Q: What is the target?

A: It is a helix-turn-helix protein from Desulfovibrionaceae, possibly one domain of a longer chain. The binder is a nanobody.

Q: Here is the target sequence: MINQTSDSAQAPFTAETIPTHFLRRAWMENIGLTNVKLAKRFDLTPARVSSIIRGGECPQKYIDILRKEYEMPEDLLPDRSIEKPGPKPKTK

And the starting nanobody: QLQLVESGGGLVQAGGSLRLSCTASGSSDLMGWFRQGPGKEREFVAVIKKISGSTYYVDSVKGRFTISRDNAKNTLYLQMNSLKSEDTAVYYCAAIGITTGIYHYWGKGTRVTVSS

The two are predicted to dock like this:
Amino acid sequence: MINQTSDSAQAPFTAETIPTHFLRRAWMENIGLTNVKLAKRFDLTPARVSSIIRGGECPQKYIDILRKEYEMPEDLLPDRSIEKPGPKPKTK
Amino acid sequence: QLQLVESGGGLVQAGGSLRLSCTASGSSDLMGWFRQGPGKEREFVAVIKKISGSTYYVDSVKGRFTISRDNAKNTLYLQMNSLKSEDTAVYYCAAIGITTGIYHYWGKGTRVTVSS
Repeated sequence: MINQTSDSAQAPFTAETIPTHFLRRAWMENIGLTNVKLAKRFDLTPARVSSIIRGGECPQKYIDILRKEYEMPEDLLPDRSIEKPGPKPKTK
Repeated sequence: QLQLVESGGGLVQAGGSLRLSCTASGSSDLMGWFRQGPGKEREFVAVIKKISGSTYYVDSVKGRFTISRDNAKNTLYLQMNSLKSEDTAVYYCAAIGITTGIYHYWGKGTRVTVSS
């Protein structure tokens, strides 16, 4: 009866308090991927890549590259463009 | 399965210092500390990356707590300075894997009580 169930088992993970960009950068480090290397692949500046990795606007084509070529886990992929509050009616 | 054992908890006066340790049976992409205060939900405290050693802290502990890691010993540390009564909690070591998805393992925790 001793030494029972330890609550050391895997608990539901909540990454909500660790910024996703911190985890994303850790994943990149694990595979040797840098902002410079990704900038060359994307044909962007390293600064623009850094913005994407931090959760800035990310066009779908780069998300597809991260998923397909680099096999970035779904939980770590950048979000597709953050929607801004809408302006007044459409421009036409 | 990864095993984590925390130690170093105890009773300390406000303004004091305490150093927590966590020995892991293996390596993970990140290691960190979480805590659960009386009647509260578990909250994030600090995390450190395996390769670069980069760190991230919850705002309430920045400048007071320092996370560090000895990779050769698979040991994680949390140096806690300028302790406040609000830091009273059970502190849990965590190992966080991110290679194929996000998952983590917890230790049993070590109790820290800060008295005024």

Where do they meet?

A: The site spans target helix residues F22, L23, R25, A26, W27, E29, N30, D75 and L76, plus loop residues E16 to P19 and P73. Both chains are numbered sequentially, without an antibody scheme. Every structure and binding outcome here is computed rather than measured.

Q: Suppose the binder carries I102->F. Is that an upgrade for binding?

A: No, the prediction is more of a wash. The ring keeps isoleucine's contacts with target D75 and L76 but loses target F13. As the pose shifts, new contacts from binder T99 and H104 may compensate. I102 stays.

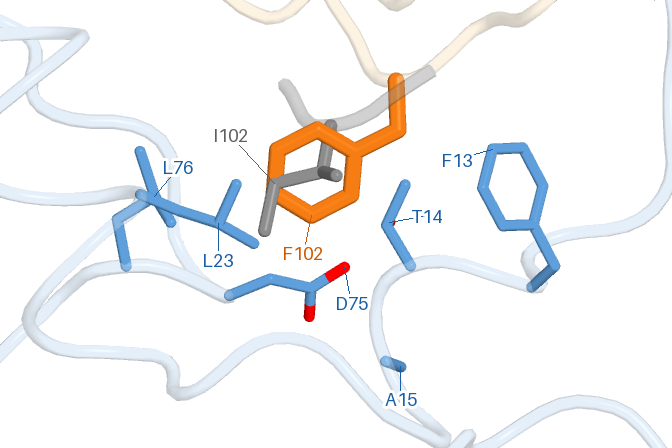
I102->F near target F13, L23, D75 and L76, with the old side chain gray, the new one orange and target residues blue. Dashes in these pictures mark polar contacts in a single prediction; the discussion ignores those that don't recur across predictions.

Q: Does Y56->I improve binding, or is it a liability?

A: Neither; it is predicted to be neutral. Both side chains rest against target P19 and F22, suggesting that an aromatic ring is optional here. Y56 stays.

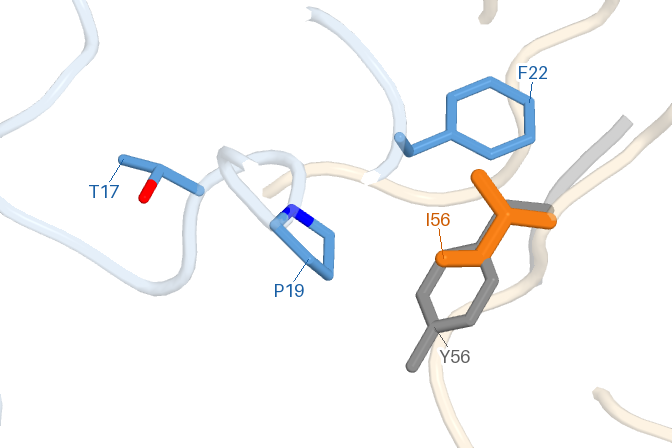
Y56->I beside target T17, P19 and F22.

Q: Does the T55->E variant hold the target more tightly?

A: Seemingly not; its modelled grip stays similar. Either residue only grazes target F22, so the added charge probably has little to act on. T55 stays.

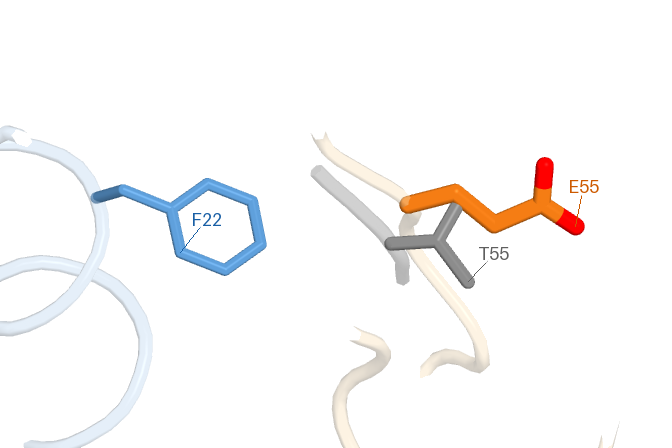
T55->E beside target F22.

Q: Would you expect I98->V to destabilise the complex?

A: No, the complex is predicted to be stabilised. Valine, one carbon smaller, still meets target L23, A26 and W27. The pose shifts and binder I102 gains a backbone hydrogen bond to target D75, so less bulk may let the loop settle better. This variant becomes the working design, the reference for what follows.

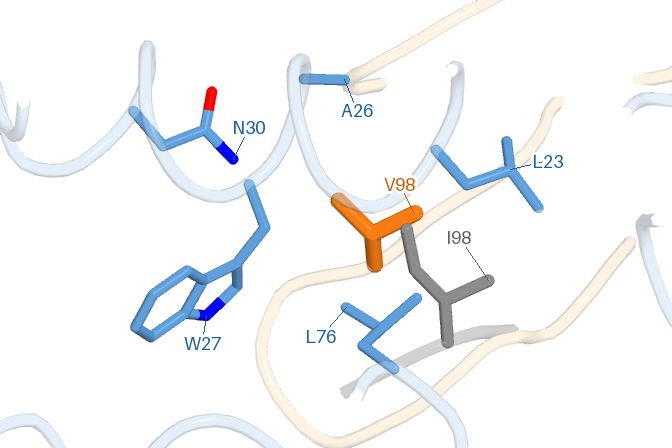
I98->V among target L23, A26 and W27.

Q: Does the K49->Y variant retain less affinity than the working design?

A: Yes, it is predicted to retain less. Lysine lies against target F22 and A26 and forms a salt bridge with target E29. Tyrosine touches target R25, A26 and E29 but cannot pair charges. That probably hurts, as may the contacts binder L30 loses in the shifted pose. K49 stays.

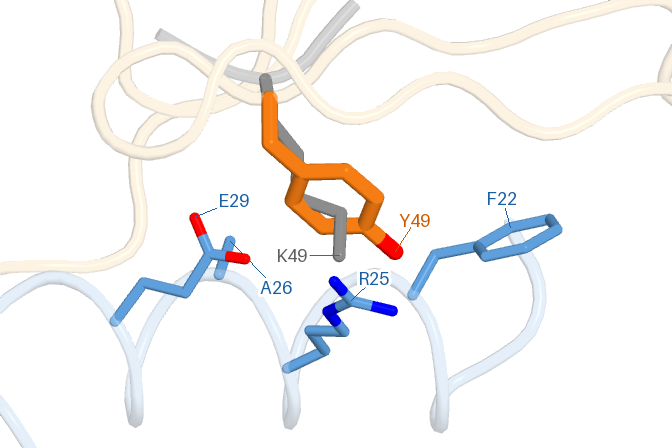
K49->Y near target F22, R25, A26 and E29.

Q: Imagine the working design with only V47->G changed. How would its affinity compare?

A: Predicted affinity is far lower. Valine sits against target I18 and F22, and glycine presumably leaves that hydrophobic patch unfilled. The variant cannot be placed reliably, so its contacts are unknown. V47 stays.

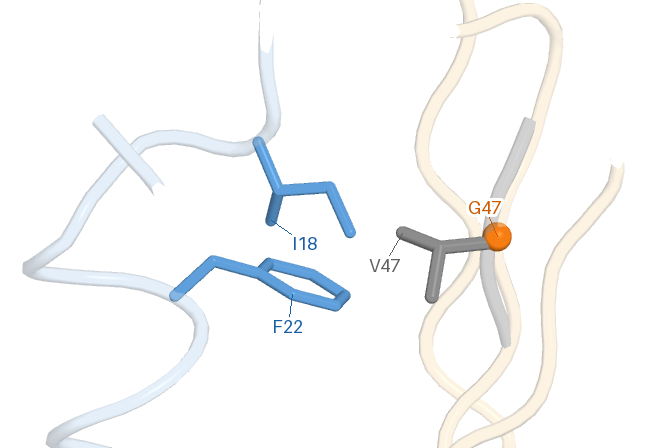
V47->G near target I18 and F22, with the variant laid onto the earlier design's pose.

Q: Suppose someone swaps in D29->N. Is that an upgrade?

A: No, a predicted downgrade. Both residues hydrogen-bond to target N30, but the backbone bond from binder I102 to target D75 disappears. The negative charge may matter, though the local contact does not show why. D29 stays.

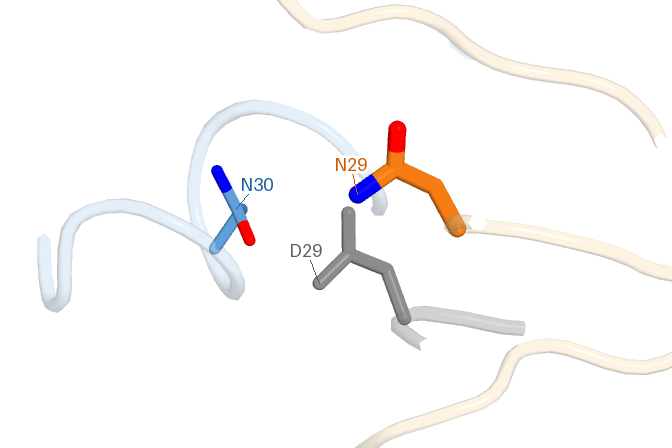
D29->N beside target N30.

Q: Does I51->N help binding, or is it a liability?

A: It is a predicted liability. Isoleucine leans on target E29 and N30, while asparagine trades that packing for a hydrogen bond to N30. The bond may not repay the cost of stripping water from an amide. I51 stays.

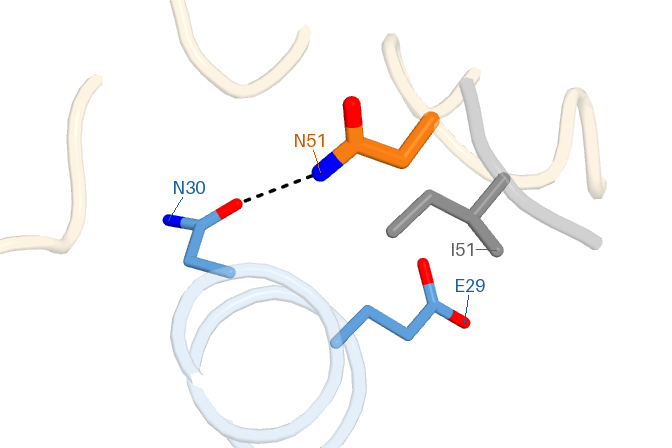
I51->N beside target E29 and N30.

Q: Does the H104->Y variant hold on more tightly?

A: Seemingly yes, by prediction. Histidine has no consistent partner in the working design, whereas tyrosine, in a shifted pose, reaches target P89 and K90. The larger ring may offer more packing surface. The mutation joins the working design.

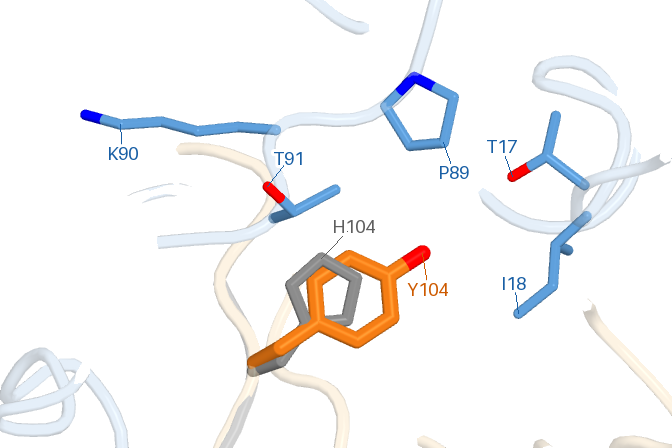
H104->Y near target I18, P89 and K90, with the old binder laid onto the new pose.

Q: Would you expect Y103->K to destabilise the complex?

A: No, the modelled complex is likely stabilised. Tyrosine only brushes target K92, and lysine finds no lasting contact. The pose shifts, but the contacts do not explain the gain. The working design adopts K103.

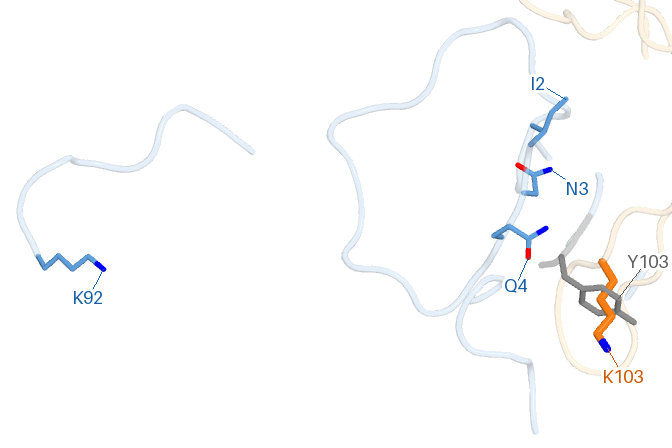
Y103->K with target I2, N3, Q4 and K92.

Q: Does the D29->Y variant retain less affinity?

A: Yes, far less is predicted. Tyrosine touches target N30 without aspartate's hydrogen bond. The pose moves, costing binder S52 its backbone bond to target E29, and binder V98 and Y104 some packing. The ring may be too bulky here. D29 stays.

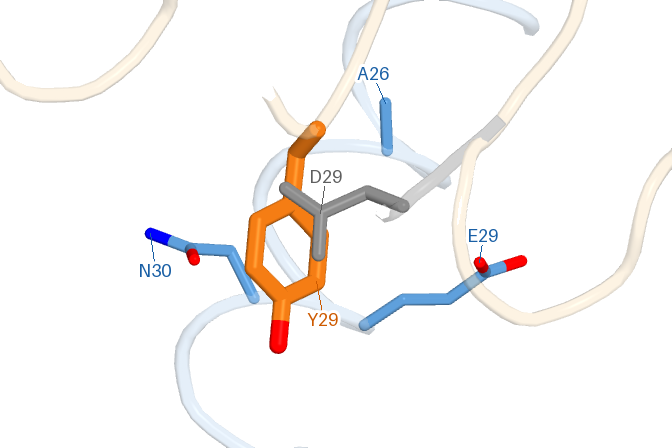
D29->Y near target A26, E29 and N30.

Q: Imagine a variant differing only by I102->L. How does its affinity compare?

A: Its computed affinity is lower. Isoleucine contacts target L23, D75 and L76, with a backbone hydrogen bond to D75. Leucine loses that bond and the L76 contact. Since the two are isomers, shape seems to matter beyond greasiness. I102 stays.

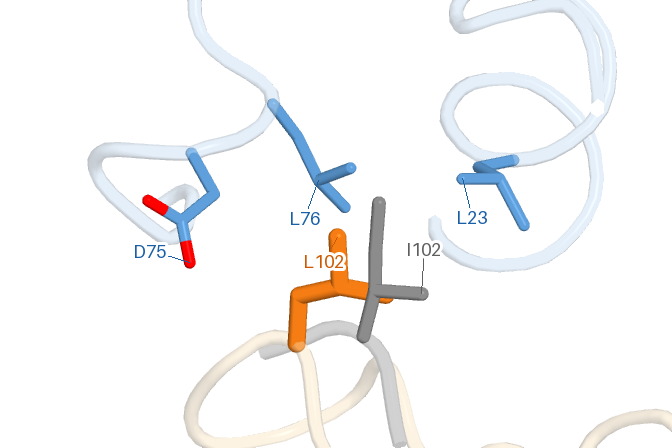
I102->L among target L23, D75 and L76.

Q: Would swapping in T99->R be an upgrade?

A: No, it is predicted to be a wash. Threonine skims target W27, N30 and P73, and arginine merely skims W27 and P73, suggesting a peripheral position. T99 stays.

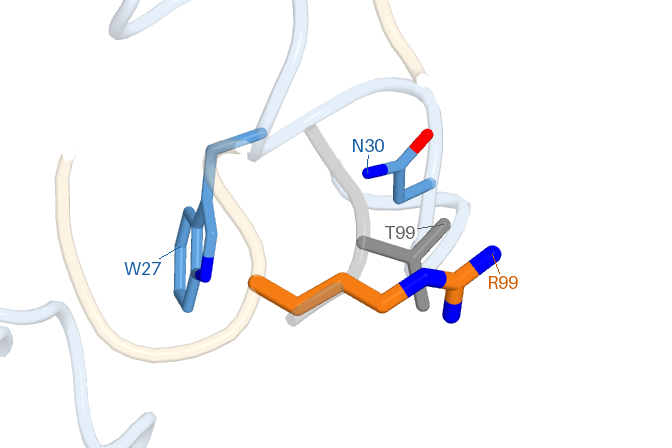
T99->R near target W27 and N30.

Q: Does I96->M improve binding, or is it a liability?

A: It is a large predicted liability. Both residues touch target I18, though binder F44 loses contact with target E16. Flexible methionine may brace this region less well than branched isoleucine, but the contacts hardly explain so large a drop. I96 stays.

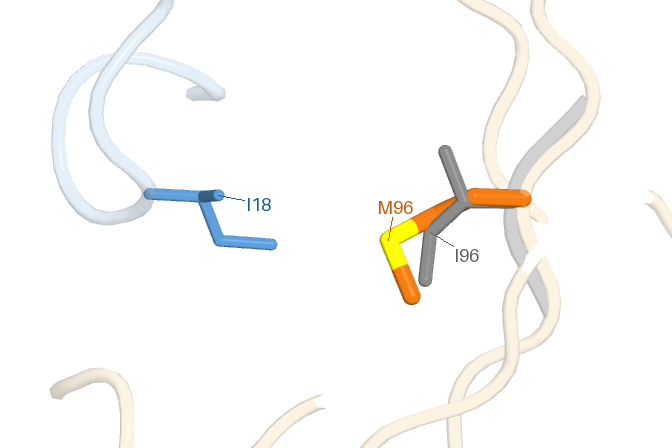
I96->M beside target I18, with the old binder laid onto the new pose.

Q: Does the Y56->F variant grip more tightly?

A: Seemingly not; its predicted grip is similar. The ring still covers target P19 and F22, so the hydroxyl appears dispensable. Y56 stays.

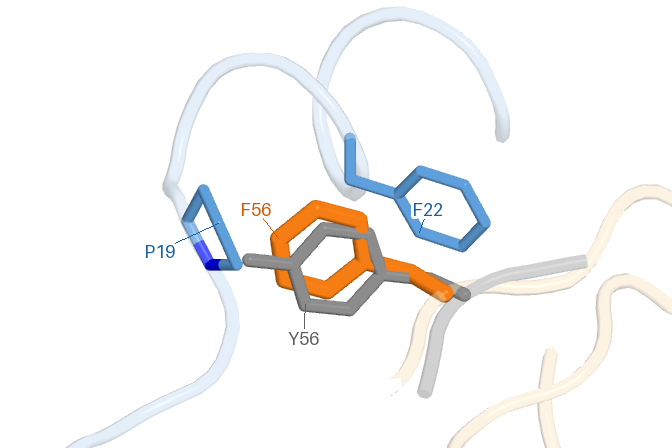
Y56->F beside target P19 and F22.

Q: Would you expect I102->N to destabilise the complex?

A: Yes, the modelled complex is greatly destabilised. Asparagine hydrogen-bonds to target D75 but gives up isoleucine's packing against target L23 and L76, and the pose shifts. A polar amide is probably a poor partner for those leucines. I102 stays.

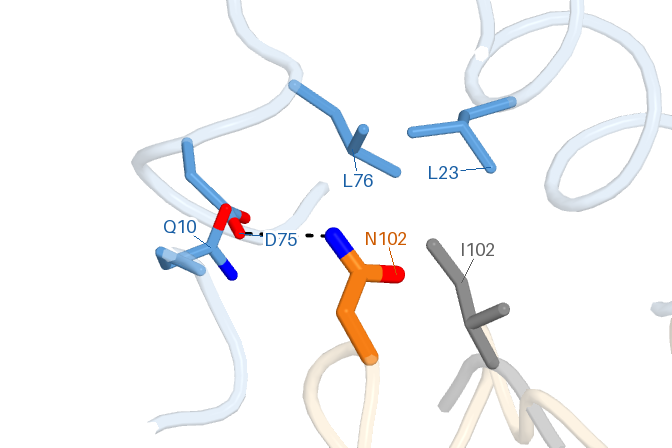
I102->N near target L23, D75 and L76.

Q: Does the T99->L variant retain less affinity?

A: No, it is expected to retain about the same. Threonine's glancing contacts give way to a backbone hydrogen bond with target W27, but binder I96 and Y104 lose touch with target I18, perhaps cancelling any benefit. T99 stays.

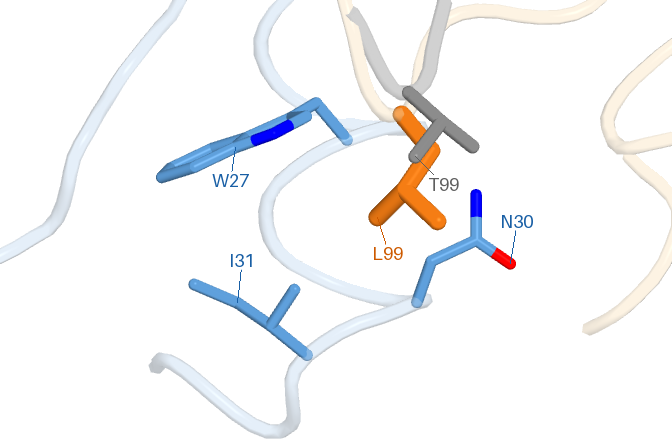
T99->L near target W27, N30 and I31.

Q: Imagine changing only I102->Y. How would affinity compare?

A: It is predicted to be far lower. Tyrosine reaches target L23, P73 and L76 but loses the backbone bond to target D75. In the shifted pose, binder D29 also loses its hydrogen bond to target N30. Bulk alone is a doubtful explanation, since phenylalanine is neutral in the starting design; the hydroxyl or the changed background may matter. I102 stays.

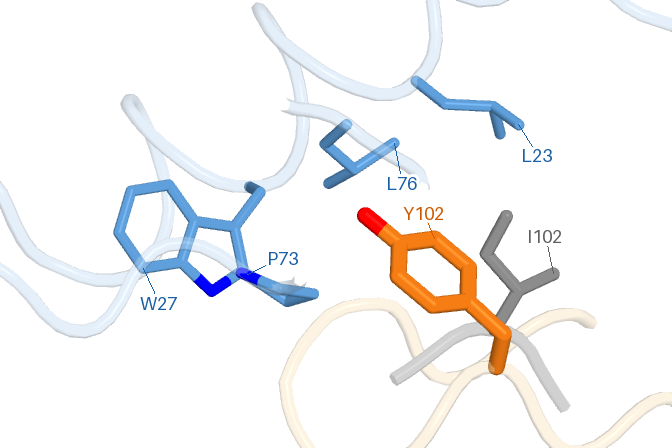
I102->Y near target L23, W27, P73 and L76, with the old binder laid onto the new pose.

Q: Which design ranks best overall?

A: The one carrying I98->V, H104->Y and Y103->K. Its predicted binding is far better than the starting design's, and its interface is confidently modelled.

Its sequence is: QLQLVESGGGLVQAGGSLRLSCTASGSSDLMGWFRQGPGKEREFVAVIKKISGSTYYVDSVKGRFTISRDNAKNTLYLQMNSLKSEDTAVYYCAAIGVTTGIKYYWGKGTRVTVSS

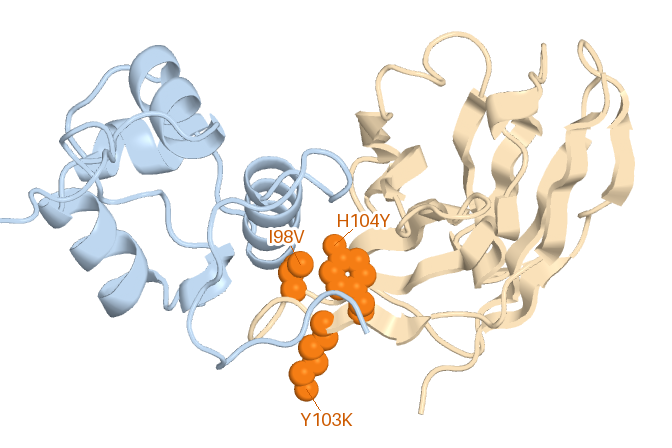
The final complex, with the target pale blue, the binder pale orange and the side chains from I98->V, Y103->K and H104->Y as orange spheres.

Q: What does this target want from a binder?

A: The predictions favor a closely fitted hydrophobic core. Binder F44, V47 and I96 gather around target I18, while binder L30, V98 and I102 cover target L23 and its neighbours. Beta-branched side chains fare well: valine at 47 and 98, isoleucine at 96 and 102.

Beside that core, they favor binder K49 pairing with target E29, binder D29 hydrogen-bonding to target N30, and a nonpolar isoleucine at 51. They also prefer binder Y104, which ends up against target I18, and binder K103, for unclear reasons. Binder position 56 accepts the hydrophobic replacements tried, and 55 and 99 look tolerant.

The predictions argue most strongly against glycine at 47, methionine at 96, tyrosine at 29, and asparagine or tyrosine at 102. At both 51 and 102, they favor keeping nonpolar packing over trading it for an amide's hydrogen bond.